The target was a transposase IS200-like domain-containing protein.

Target sequence: MHYHLVGACFEHEPVIGQSPERIAAFTSILLNHLVEHGGTSPPAAWCVLPNHYHLLIRTGAIKALTRHLGLLHGRLSREWNLEDDQAGRKVWHRVSDRGNRSGDHYWVTMNYIHHNPVHHGYVDSWTDWPFTSAHGFLEEVGRERAARIWREFPVKNYGKGWDDQ

Starting nanobody sequence (numbered sequentially, not by an antibody scheme): EVQLLESGGGEVQPGGSLRLSCAASGFSVLWRALSWYRQAPGKQREWVSTIDFEGDTDYAESVKGRFTISRDNAKNTLYLQMSSLRAEDTAVYYCARGRGLYSPHEEEDYSVWGQGTLVTVKP

All structures and binding outcomes described here were computed, not measured.

The first mutant carried R32M, and the prediction was that this mutation would severely compromise binding. In the starting design, which served as the template, R32 sat in the binder's CDR1 loop and did several jobs at once. It hydrogen-bonded to the backbone of target G121 and Y122, lay against target V123 and formed a salt bridge with target D124. Methionine is also long and flexible, but its side chain has no charge and donates no hydrogen bonds. The mutant could not be placed reliably on the target, plausibly because those polar links were gone, and the template was kept.

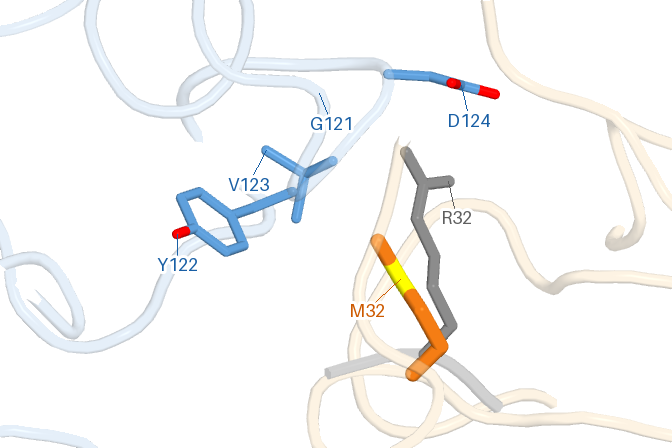
R32M is shown with the old side chain in gray, the new one in orange and target G121, Y122, V123 and D124 in blue. Here and below, any dashes link polar atoms that lie close in one sampled model; only those that persist from model to model count as bonds in the text.

Taken as a pair, R32T+L101V appeared to disfavor predicted binding strongly. Threonine is uncharged and probably too short to reach the target backbone and D124 as R32 had. Binder L101, in CDR3, had rested against target V123, W129 and P130, and valine offered that surface a smaller hydrophobic group. No dependable bound structure emerged, and because the mutations came together, this mutant alone could not apportion the loss. Neither was carried forward.

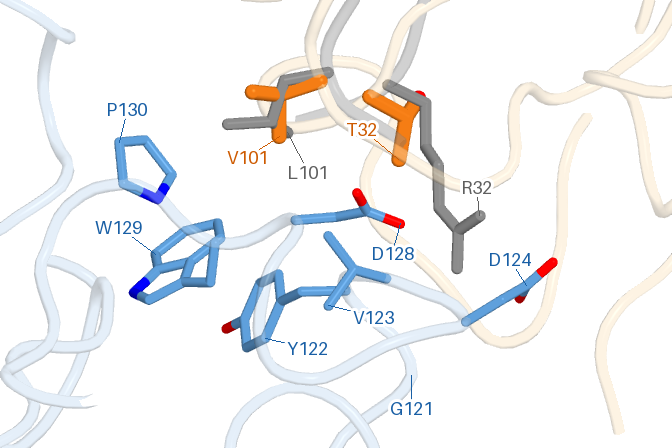
R32T+L101V is shown with target G121 through D124 and D128 through P130.

For R99L, the affinity prediction was a steep decline from the template. Binder R99, in CDR3, had engaged target D124 through a backbone-to-backbone hydrogen bond, close packing and a salt bridge. Leucine could in principle keep the backbone bond, yet the mutant found no convincing position on the target. This suggested that the side chain mattered, as one might expect when a hydrocarbon replaces the positive partner of a carboxylate. The template kept R99.

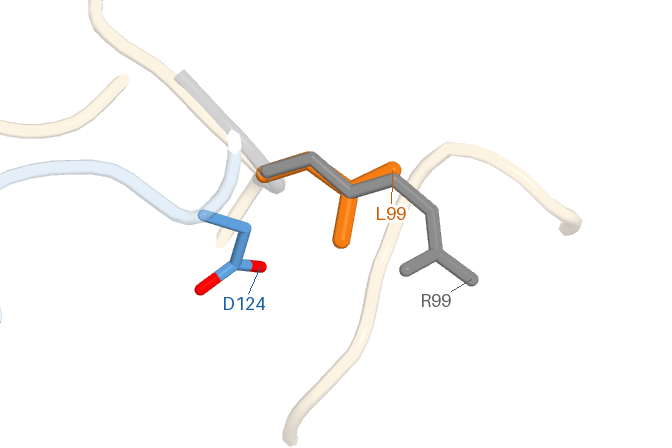
R99L is shown beside target D124.

As for P104E, the binder was predicted to end up binding better. Position 104 lay in CDR3, and neither the proline nor the glutamate made a lasting contact with the target, so the contacts did not explain the gain. Replacing proline frees the backbone, and glutamate adds a negative charge. Either might have influenced how the loop settled, but that was conjecture. The P104E mutant became the template.

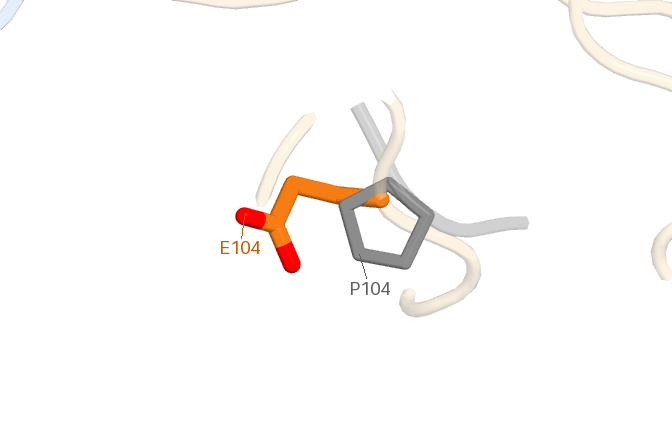
P104E is shown with no target residue near enough to be drawn.

With L101W, the binder was expected to hold the target far less firmly. In the current template, binder L101 lay against target W129 and P130, a nonpolar surface well suited to an aliphatic side chain. Tryptophan is also largely nonpolar, but its rigid double ring needs much more room. The mutant had no trustworthy bound arrangement, so crowding was a reasonable inference and not an observed clash. The mutation was dropped.

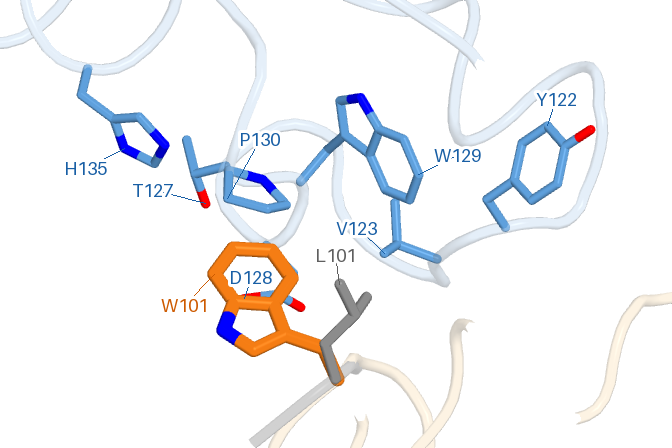
L101W is shown among target residues including Y122, V123, W129, P130 and H135.

The R32K+G100R mutant was modelled as a much worse binder than the template. Lysine kept the positive charge at binder position 32 but lacked arginine's flat guanidinium group, which can donate hydrogen bonds in several directions. Binder G100, in CDR3, had only grazed target V123 and D128, and arginine there added bulk while removing glycine's backbone freedom. Either change could have been why the complex was no longer predicted with confidence. The template stayed as it was.

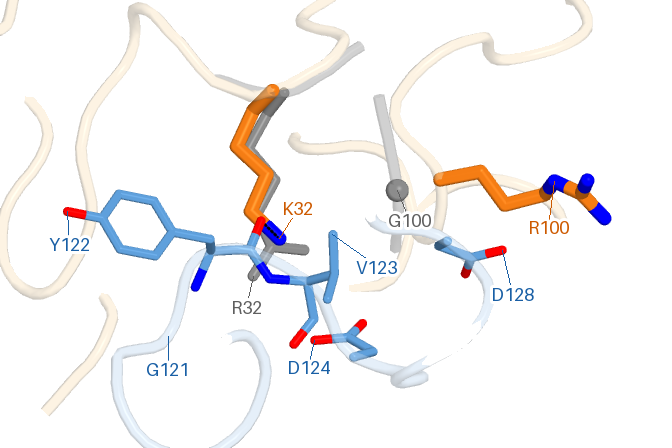
R32K+G100R is shown with target G121, Y122, V123, D124 and D128.

If S111R were made, the prediction ran, binding would be essentially untouched. Binder S111, in CDR3, had hydrogen-bonded to target D124, and the arginine formed a salt bridge with that same residue. Meanwhile binder R99 gave up its own salt bridge to D124 and paired with target D128. Since binder arginines already attended D124, the new one seemed to reshuffle the charge pairs without much net benefit. S111 was retained.

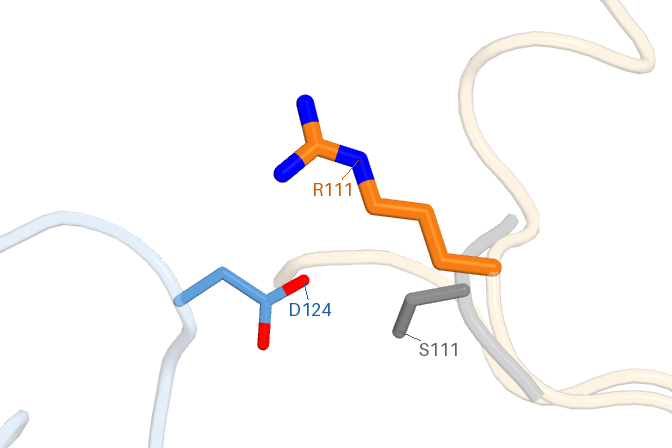
S111R is shown beside target D124.

Taken on its own, D109Y appeared neutral for computed binding. Neither aspartate nor tyrosine at this CDR3 position touched the target consistently, which probably explained why so different a side chain was tolerated. Binder R99 again moved its salt bridge from target D124 to D128, suggesting that it could use either carboxylate at little cost. The mutation was not adopted.

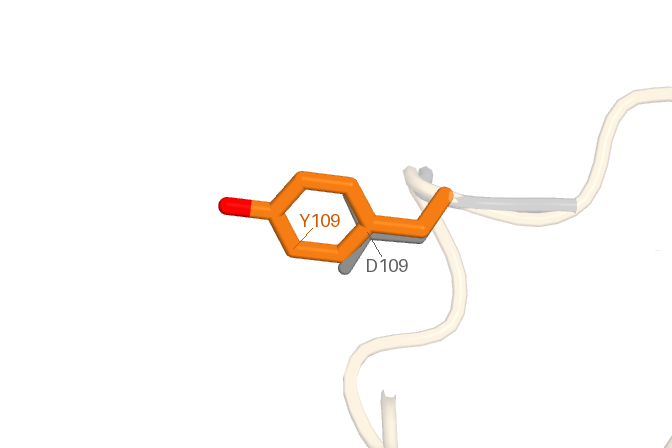
D109Y is shown with no target residue within drawing distance.

The affinity predicted for R32E+Y102R fell far below that of the template. Glutamate reversed the charge at binder position 32, which would set a carboxylate against target D124 and leave no side-chain donor for the backbone of target G121 and Y122. Binder Y102, in CDR3, had made only glancing contact with target P130. The mutant gave no reliable complex to inspect. The charge reversal was the likelier cause, although Y102R was not tested alone, and both mutations were discarded.

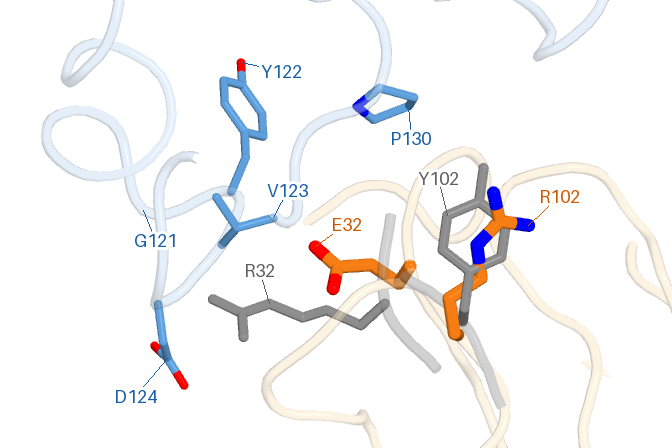
R32E+Y102R is shown with target G121 through D124 and P130.

As for R32V, the binder came out binding far worse in the prediction, with no well-defined place on the target. Valine is short, branched and nonpolar, so it could offer neither the hydrogen bonds to target G121 and Y122 nor the salt bridge to target D124. Together with R32M, this single mutation suggested that hydrophobic contact near target V123 was not enough, whether the side chain was long or short. The template kept R32.

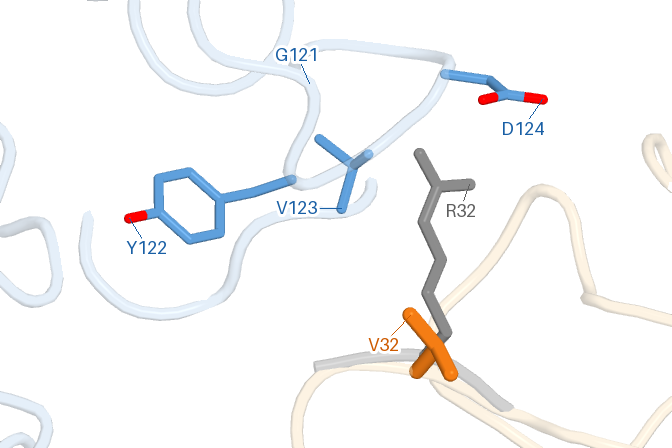
R32V is shown laid onto the earlier design's pose, with target G121, Y122, V123 and D124.

With L101F, the modelled binder held the target much less firmly. Phenylalanine replaced the leucine that had nestled against target W129 and P130, and a credible bound structure was again lacking. An aromatic ring can look attractive next to tryptophan and proline, but it can stack only if it has room to lie at a suitable angle. As with L101W, the result pointed to a limit on size or shape, and the mutation was left behind.

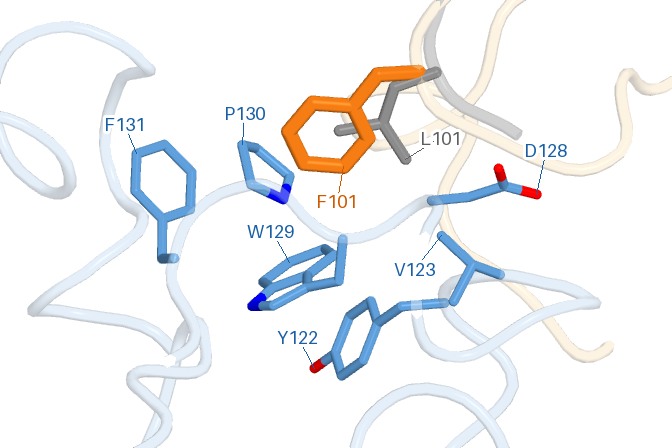
L101F is shown with target Y122, V123 and D128 through F131.

The L101V mutant was predicted to be a better binder than the template. Valine preserved the contacts with target W129 and P130, while binder W31, in CDR1, gained a contact with target P20. The smaller side chain may have let the binder seat itself more closely, a reading that also fitted the losses with phenylalanine and tryptophan. The result cast R32T as the probable cause of the earlier R32T+L101V loss, although that mutant had lacked P104E. L101V joined P104E in the template.

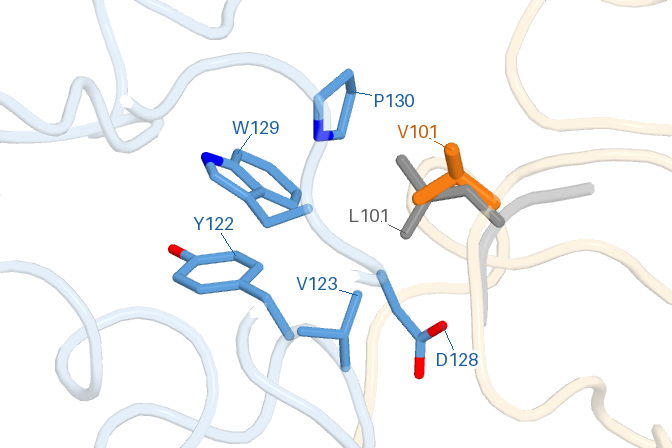
L101V is shown with target Y122, V123, D128, W129 and P130.

Making R99Y was expected to compromise binding badly. Binder R99 had still been lying against target D124, holding it by a backbone hydrogen bond and a salt bridge. Tyrosine offered bulk and a hydroxyl group but no positive charge, and the mutant's position on the target was left uncertain. With both leucine and tyrosine faring poorly, a cationic side chain seemed important near the acidic target residues D124 and D128. The template was unchanged.

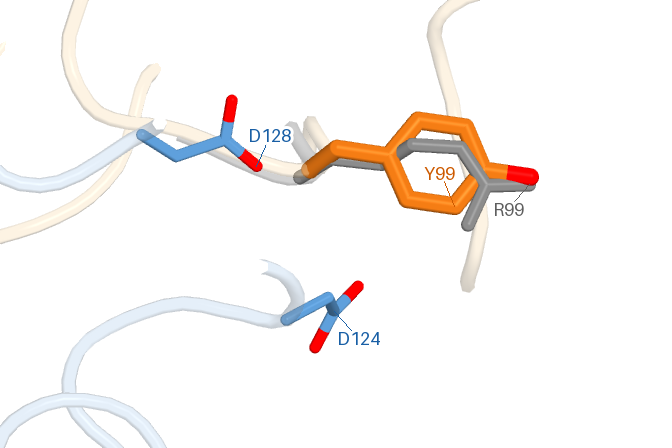
R99Y is shown beside target D124 and D128.

Tried on the template that now carried V101, D109Y again appeared to make little difference to predicted binding. Binder position 109 had no persistent target contact before or after the mutation. Binder R99 once more traded its salt bridge with target D124 for one with D128, this time also packing against D128. The extra contact brought no evident advantage, and D109 stayed.

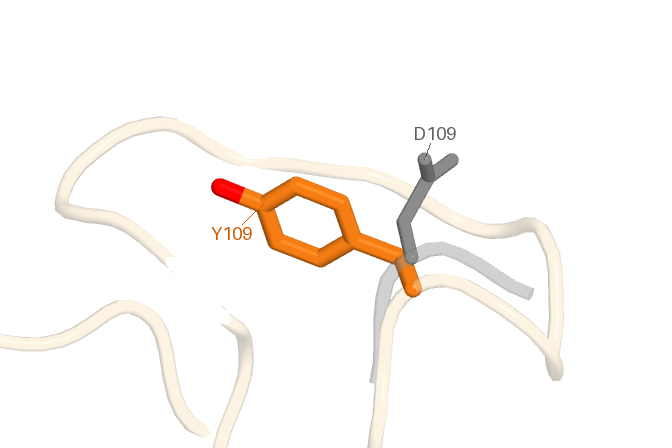
D109Y is shown without target residues, none being close enough to draw.

For L30R+F53Y, the computed affinity was an improvement over the template. In CDR1, binder R30 leaned on target P20 as leucine had, which the aliphatic stem of arginine can allow. In CDR2, binder Y53 kept the contacts that phenylalanine had by then been making with target P20, P130 and F131. Elsewhere, binder R32 gained packing against target Y122. Both mutations added polar tips while preserving contacts, and a small adjustment in fit may have helped, but neither could be credited separately. Both were carried forward.

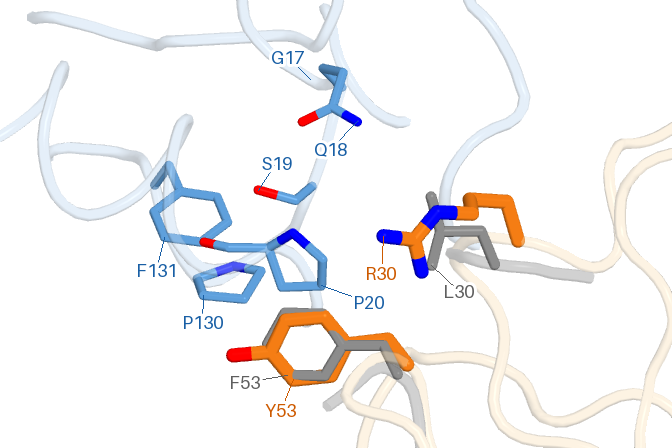
L30R+F53Y is shown with target G17 through P20, P130 and F131.

The best design overall was therefore L30R+F53Y+L101V+P104E. It was predicted to bind far better than the starting nanobody, and its interface was modelled with moderate confidence.

Final sequence: EVQLLESGGGEVQPGGSLRLSCAASGFSVRWRALSWYRQAPGKQREWVSTIDYEGDTDYAESVKGRFTISRDNAKNTLYLQMSSLRAEDTAVYYCARGRGVYSEHEEEDYSVWGQGTLVTVKP

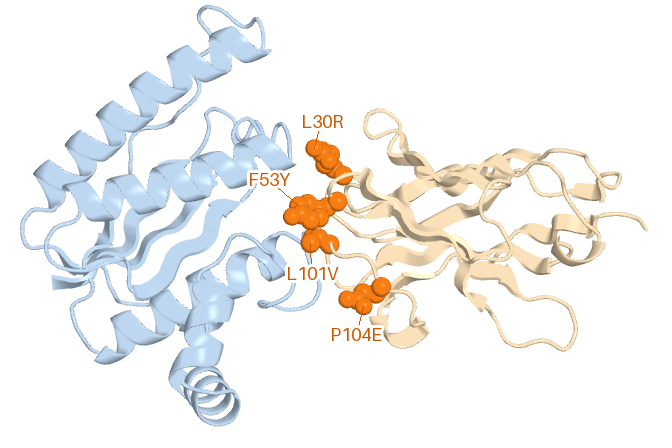
The whole final complex is shown with the target in pale blue, the binder in pale orange and the side chains from L30R+F53Y+L101V+P104E as orange spheres.

The predictions favored a binder that surrounded target D124 with positive charge and hydrogen bonds, supplied here by R32, R97, R99 and S111. Arginine was preferred at binder position 32, where it also reached the backbone of target G121 and Y122, and at position 99, where it could pair with target D124 or D128. Every mutant that replaced either arginine fared far worse, while an extra one at position 111 added nothing evident. Binder R97 was never mutated, so its role rested on its contact alone.

Beside this polar anchor, the predictions favored well-fitted nonpolar contacts. Binder W31, also never mutated, spread its ring across target G17, P20, I23, P50, Y122 and W129. Binder position 101 did best with a small hydrophobic side chain, valine, against target W129 and P130. Binder R30 and Y53 were favored as a pair around target P20, and glutamate was preferred to proline at binder position 104 despite making no steady contact. The changes to avoid, by these predictions, were removing R32 or R99 and putting a bulky aromatic ring at position 101.